A helical minibinder against a bacterial nucleotidyltransferase domain

The surface covered by the binder ran from a short helix on the target, across a patch of strand, to a loop leading into another helix. It mixed exposed aromatic and aliphatic side chains with a few charged ones. The target was a bacterial nucleotidyltransferase domain-containing protein, and the binder was a 92-residue minibinder. All structures and effects on binding described here were computed, not measured.

Target sequence: MREDTDELCGVQAINEAWIHGLIRGLSKAIHVERVLLFGSRAKGEHTTWSDYDLCVISPDFKGIKPWERMELVLSHWDGERALEAVCYTMHEFETIDFSLVQEIRQNGLILYPAIQRAGS

Starting binder: PSKLEKLIIKARENASNPAKLEEILEELKEYIEELEAELKRNGGSDRELITEFYKTKVAAMTLKQILDYYKKHGDKKKMAELVEEYLSEFLN

The binder initially faced the target with its third and fourth helices. Its Tyr54, Lys55, Lys57, Val58, Met61, Glu89 and Phe90 lay against the target helix bearing Pro66, Trp67, Met70, Glu71 and Leu74, and its Arg47 formed a salt bridge with that Glu71. Binder Gln65, Ile66, Leu82 and Tyr86 gathered around target Phe98 in the loop. Each variant carried mutations in the binder and was compared with the template, meaning the best design up to that point.

Glu89→Ala + Phe90→Tyr gave a poorer predicted binder. In the fourth helix, Glu89 had rested on target Pro66 and Trp67, whereas alanine only grazed Trp67. Tyrosine kept the phenylalanine's contact with Trp67, and binder Met61 picked up target Val86. Lost packing or the added hydroxyl could have been responsible.

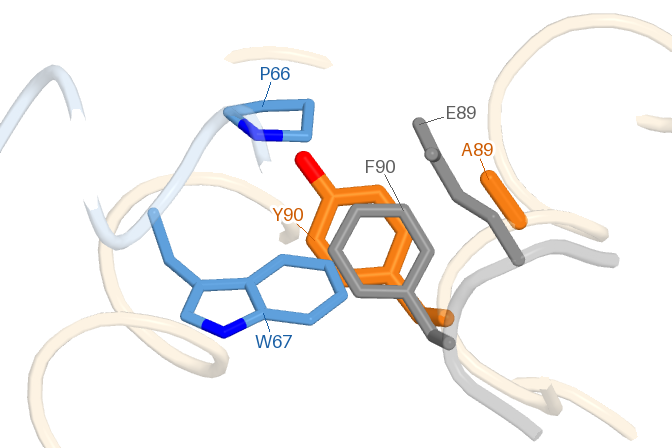
Glu89→Ala + Phe90→Tyr beside target Pro66 and Trp67, with old side chains gray, new ones orange and target residues blue. In every panel, a dashed line is a polar contact in that particular model; only those that persist from model to model count as bonds in the text.

Arg47→Gln + Lys55→Arg was predicted to diminish binding. In the third helix, neutral Gln47 made a hydrogen bond to target Glu71 in place of the salt bridge, while Arg55 lay on target Trp67 as lysine had. Binder Lys78 gained a salt bridge to target Asp97. Weaker attraction to Glu71 was a plausible cost, though not separable from the change at 55.

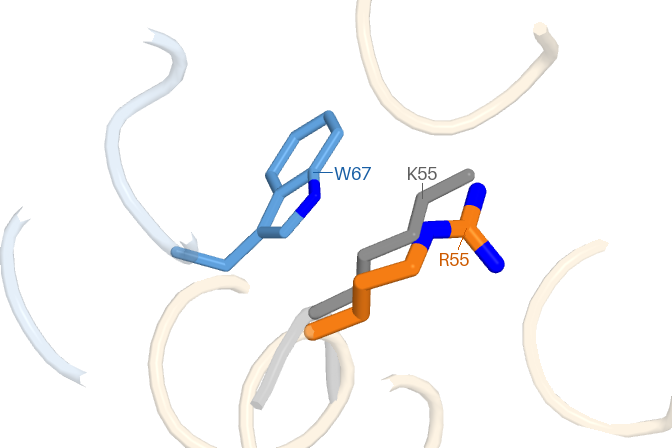
Lys55→Arg next to target Trp67.

Tyr69→Arg + Phe90→Ser made a poorer predicted binder. Tyr69, in the third helix, had only skimmed target Asp97 and Ser99, and arginine settled against Ser99. Serine, however, hardly reached target Trp67, and binder Glu89 also came away from Pro66 and Trp67. New contacts from binder Thr51 to Trp67 and Met61 to target Val86 apparently did not make up for uncovering part of the tryptophan.

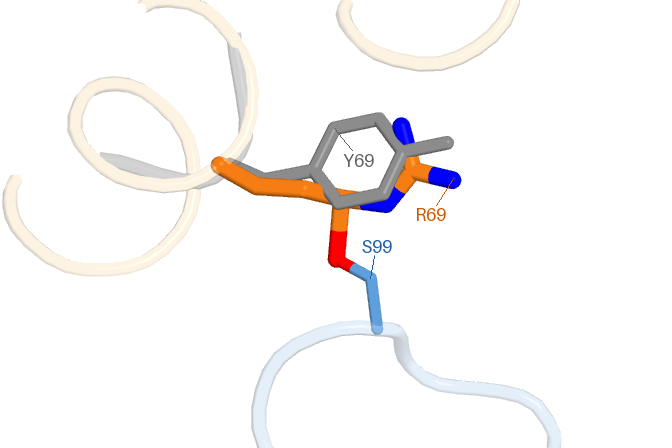
Tyr69→Arg near target Ser99, with the old binder laid onto the new pose.

Arg47→Lys + Tyr69→Thr was predicted to boost binding, and it became the template. Lys47 lost the salt bridge to target Glu71 and found no lasting partner. Thr69, unlike the loosely placed tyrosine, packed against target Phe98 and hydrogen bonded to target Ser99, including its backbone. Binder Lys78 also paired with target Asp97, and binder Tyr86 reached target Ile96. A short hydroxyl-bearing side chain fitting close to the loop was the likeliest explanation, although threonine was not tested alone.

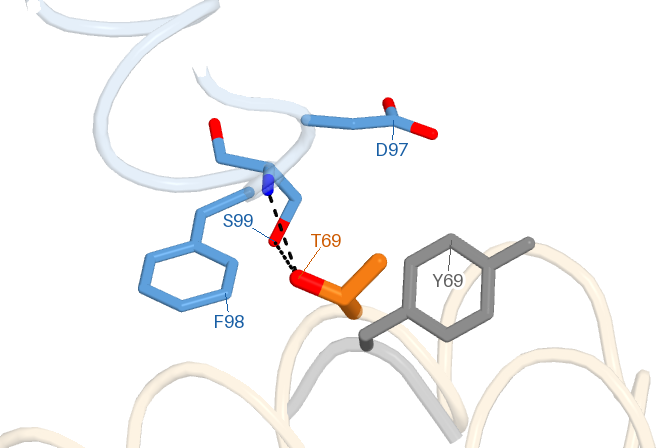
Tyr69→Thr beside target Asp97, Phe98 and Ser99.

Asp68→Gln + Glu89→Asp left predicted binding about the same, so the template stayed. Position 68 in the third helix remained peripheral, with glutamine brushing target Leu100 as well as the Ser99 that aspartate had brushed. The shorter Asp89 gave up target Pro66 and just touched Trp67, suggesting that the Pro66 contact mattered little here.

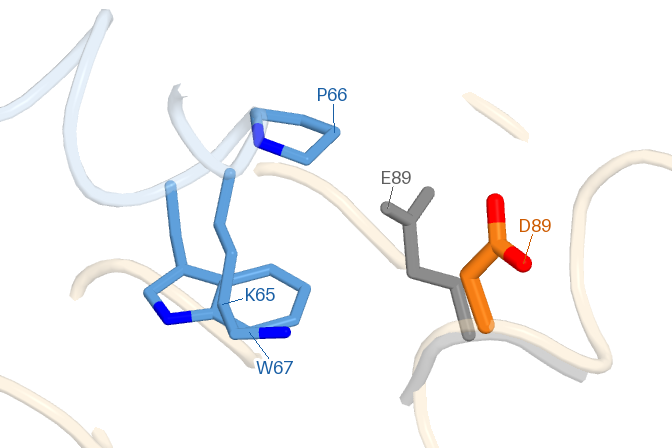
Glu89→Asp near target Lys65, Pro66 and Trp67.

With Lys72→Glu + Glu89→Asp, predicted binding was essentially unchanged. Lys72, in the third helix, had leaned on target Ser99, which glutamate scarcely reached, and Asp89 made only glancing contact with target Pro66 and Trp67. Tolerance of both a charge reversal and a shortening suggested that these were minor contacts at the rim.

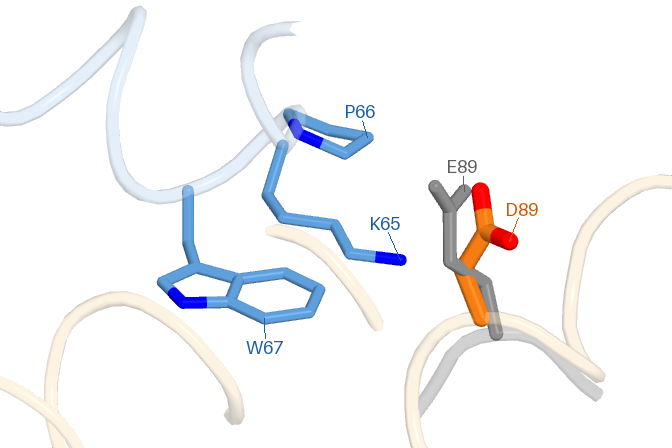
Glu89→Asp with target Lys65, Pro66 and Trp67.

Tyr54→Gly + Met61→Glu produced a poorer predicted binder. The Tyr54 ring had spanned target Met70, Glu71 and Leu74, while glycine merely came near Trp67. Met61 had also packed on Met70, and glutamate made no persistent contact. Both mutations stripped nonpolar surface from the same patch, and glycine generally destabilizes helices, so either could have contributed.

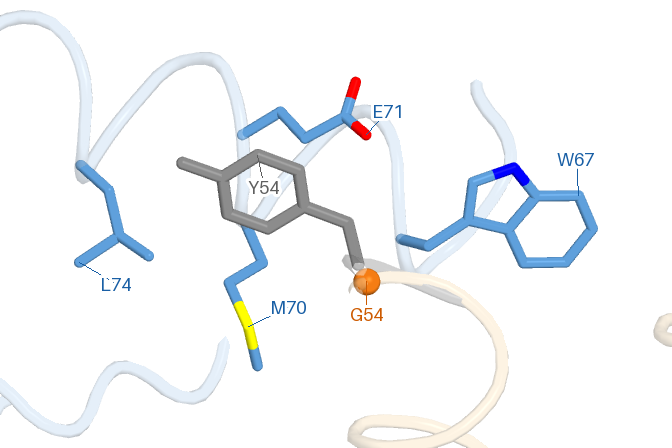
Tyr54→Gly facing target Trp67, Met70, Glu71 and Leu74.

Tyr54→Glu + Tyr86→Phe was predicted to diminish binding. Phe86, in the fourth helix, preserved the packing on target Ile96 and Phe98. Glu54 lost the tyrosine's contacts, only skimming target Trp67 and Met70, and binder Met61 slipped off Met70. This pointed to position 54, where a carboxylate would be ill suited to a greasy patch beside the target's own Glu71.

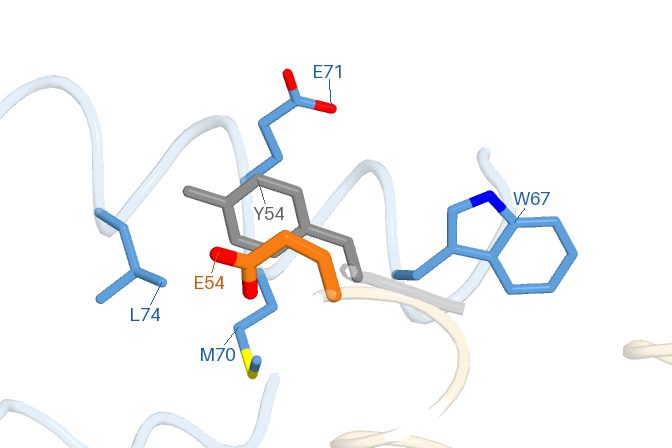
Tyr54→Glu facing target Trp67, Met70, Glu71 and Leu74.

Lys47→Arg + Val58→Ala yielded a better predicted binder and replaced the template, carrying Thr69 forward. Arginine, with its longer reach, restored the salt bridge to target Glu71. Ala58 touched the same target residues as valine, namely Pro66, Trp67 and Met70. Binder Phe90 gained target Pro66, and binder Met61 moved from Met70 to target Val86. The smaller side chain may have let the helices settle more snugly, but its share could not be separated from that of the salt bridge.

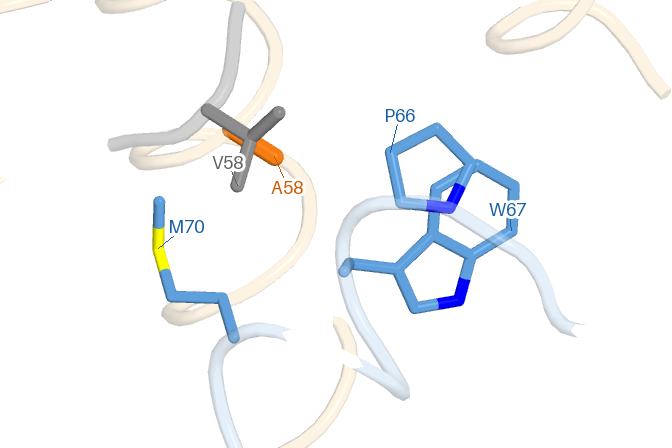
Val58→Ala against target Pro66, Trp67 and Met70.

Tyr54→Glu + Gln65→Phe was a far poorer predicted binder. No reliable complex was modelled, so the new contacts were unknown. In the template, Tyr54 covered target Met70, Glu71 and Leu74, while Gln65 hydrogen bonded to target Tyr88 and lay against Phe98 and Leu100. Phenylalanine could not make that hydrogen bond, so the variant may have disturbed both halves of the site at once.

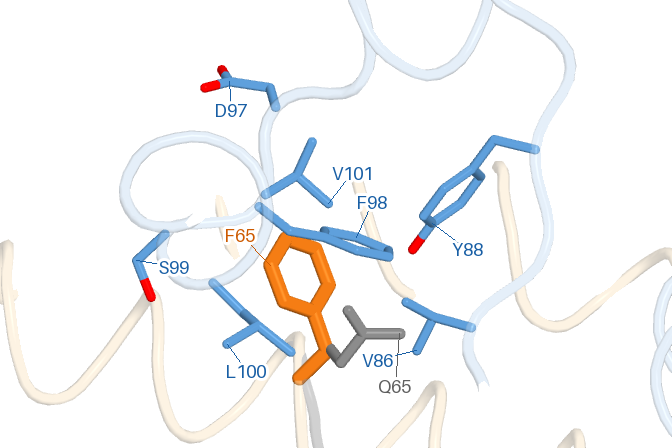
Gln65→Phe, laid onto the earlier design's pose, among target Val86, Tyr88 and Asp97 through Val101.

Lys72→Met + Leu82→Lys made little difference to predicted binding and was not kept. Met72 left target Ser99, and Lys82 in the fourth helix traded leucine's packing on target Phe98 for a faint contact with Asp97. Binder Lys78 lost Asp97, and binder Tyr86 lost target Ile96. Two new interactions may have compensated: a hydrogen bond from binder Tyr70 to Asp97 and a salt bridge from binder Glu89 to target Lys65.

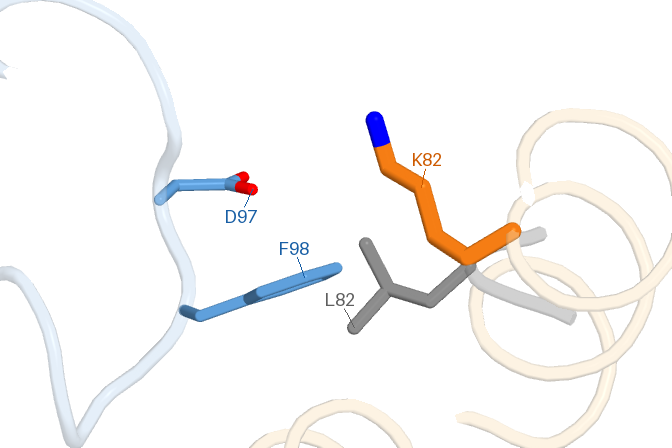
Leu82→Lys beside target Asp97 and Phe98.

Lys55→Tyr + Lys72→Tyr was predicted to diminish binding. Each tyrosine kept its lysine's partner, target Trp67 for position 55 and target Ser99 for 72, and binder Asp68 added a backbone hydrogen bond with Ser99. The contacts did not explain the decline.

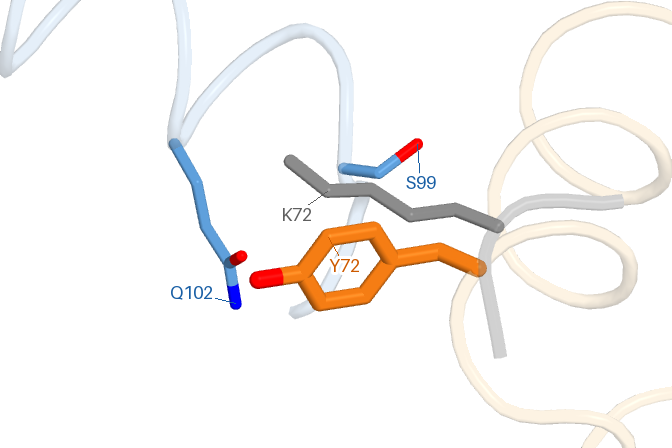
Lys72→Tyr near target Ser99 and Gln102.

Ala58→Gln + Lys78→Thr was about neutral for predicted binding. Gln58 still met target Pro66, Trp67 and Met70, whereas Thr78 in the fourth helix gave up the salt bridge to target Asp97. Binder Met61 and Glu89 gained Met70 and Trp67, respectively, while binder Gln65 lost its hydrogen bond to target Tyr88 and Phe90 left Pro66. Position 58 evidently could accept a longer, flexible side chain.

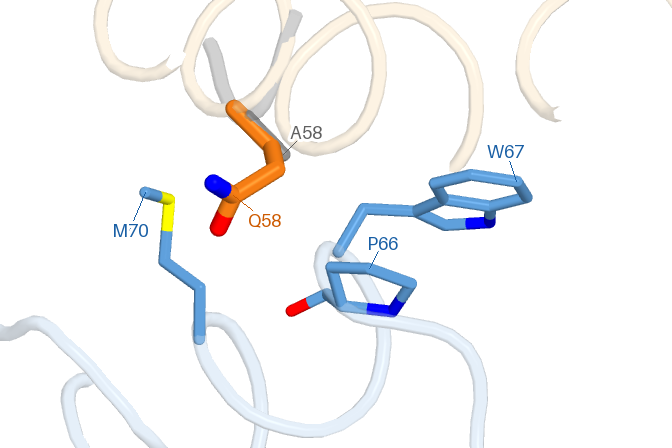
Ala58→Gln against target Pro66, Trp67 and Met70.

Lys55→Phe + Phe90→Lys was predicted to diminish binding sharply. The model gave no trustworthy placement of the binder. Both original residues had packed on target Trp67, with Phe90 also covering Pro66, so exchanging ring and lysine apparently did not preserve the fit around the tryptophan.

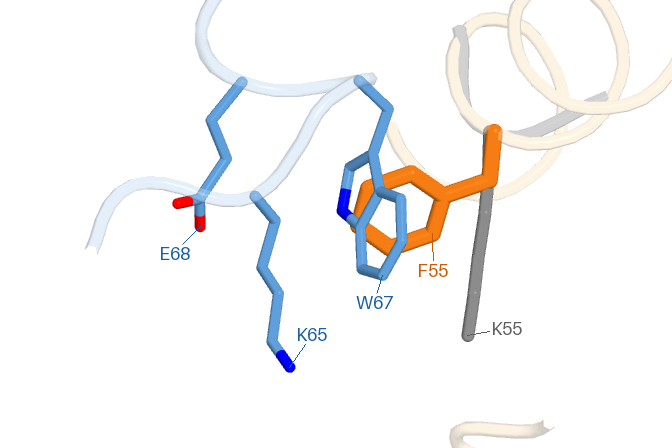
Lys55→Phe, laid onto the earlier design's pose, near target Lys65, Trp67 and Glu68.

Lys57→His + Ala58→Val resulted in a poorer predicted binder. His57, in the third helix, retained target Met70 and added a hydrogen bond to target Glu84. Valine touched the same residues as alanine, but binder Phe90 lost target Pro66 and binder Met61 regained Met70, partly undoing the earlier rearrangement. That was consistent with a branched side chain fitting less well at 58, though histidine could also have been the cause.

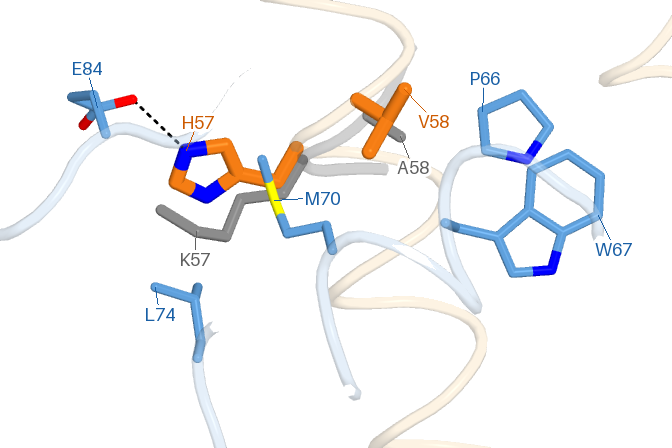
Lys57→His + Ala58→Val with target Pro66, Trp67, Met70, Leu74 and Glu84.

Tyr54→Arg + Ala58→Asn gave a much poorer predicted binder. Arg54 kept target Glu71 but abandoned Met70 and Leu74, while Asn58 put a polar amide against target Pro66, Trp67 and Met70. Binder Arg47 lost its salt bridge, Lys57 left Met70, and Met61 left target Val86. Opposite charge to Glu71 thus seemed no substitute for the ring, although asparagine may have added to the damage.

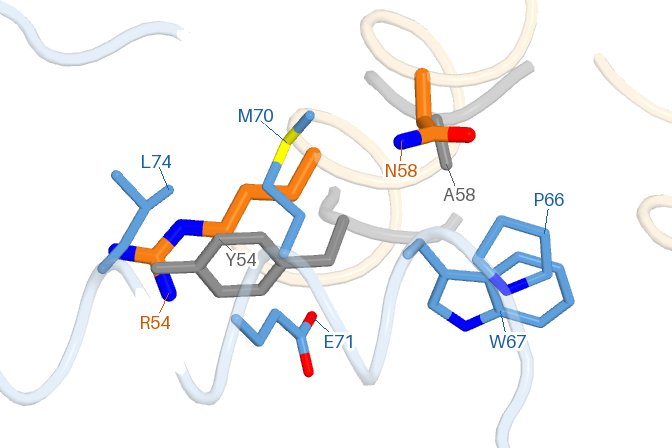
Tyr54→Arg + Ala58→Asn facing target Pro66, Trp67, Met70, Glu71 and Leu74.

Lys78→Ala + Phe90→Tyr had no clear effect on predicted binding. Ala78 no longer reached target Asp97, again suggesting that this salt bridge was dispensable. Tyr90 covered target Pro66 and Trp67 as phenylalanine had, so this template appeared to tolerate the hydroxyl.

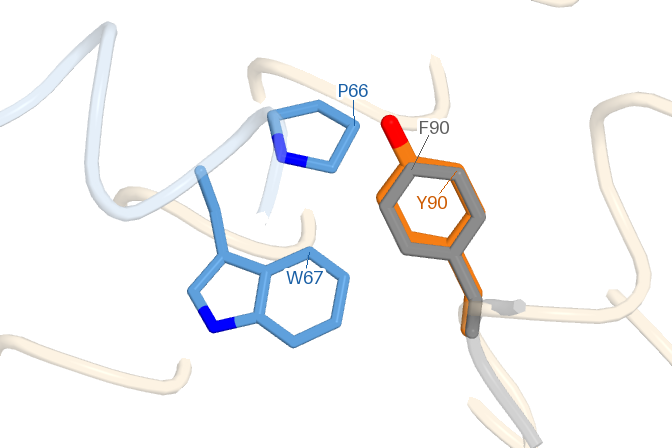
Phe90→Tyr against target Pro66 and Trp67.

The best design overall was the template formed by Lys47→Arg + Val58→Ala. It was a far better predicted binder than the start, with a confidently modelled interface, yet differed from it only by Val58→Ala + Tyr69→Thr.

Final binder: PSKLEKLIIKARENASNPAKLEEILEELKEYIEELEAELKRNGGSDRELITEFYKTKAAAMTLKQILDTYKKHGDKKKMAELVEEYLSEFLN

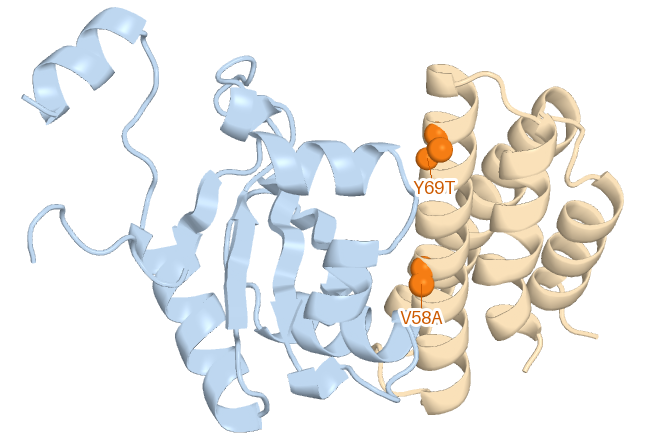
The final complex, with the target pale blue, the binder pale orange and the side chains that differ from the start as orange spheres.

On the target's helix, the predictions favored binder Tyr54 across Met70 and Leu74, an aromatic ring at binder position 90 over Pro66 and Trp67, and Lys55 alongside Trp67. They also favored Arg47 paired with target Glu71, and alanine at 58, where glutamine was tolerated. Around the target's loop, they favored binder Thr69 hydrogen bonded to Ser99, with Gln65, Ile66 and Tyr86 surrounding Phe98. Binder Met61 supplied nonpolar contact between the two regions, while positions 68, 72, 78, 82 and 89 each accepted some change.

The predictions argued against glycine or a charge at 54, serine or lysine at 90, and arginine or aromatic rings at 55. Since mutations always came in pairs, these preferences remained inferences, the best supported being to keep the tyrosine at 54.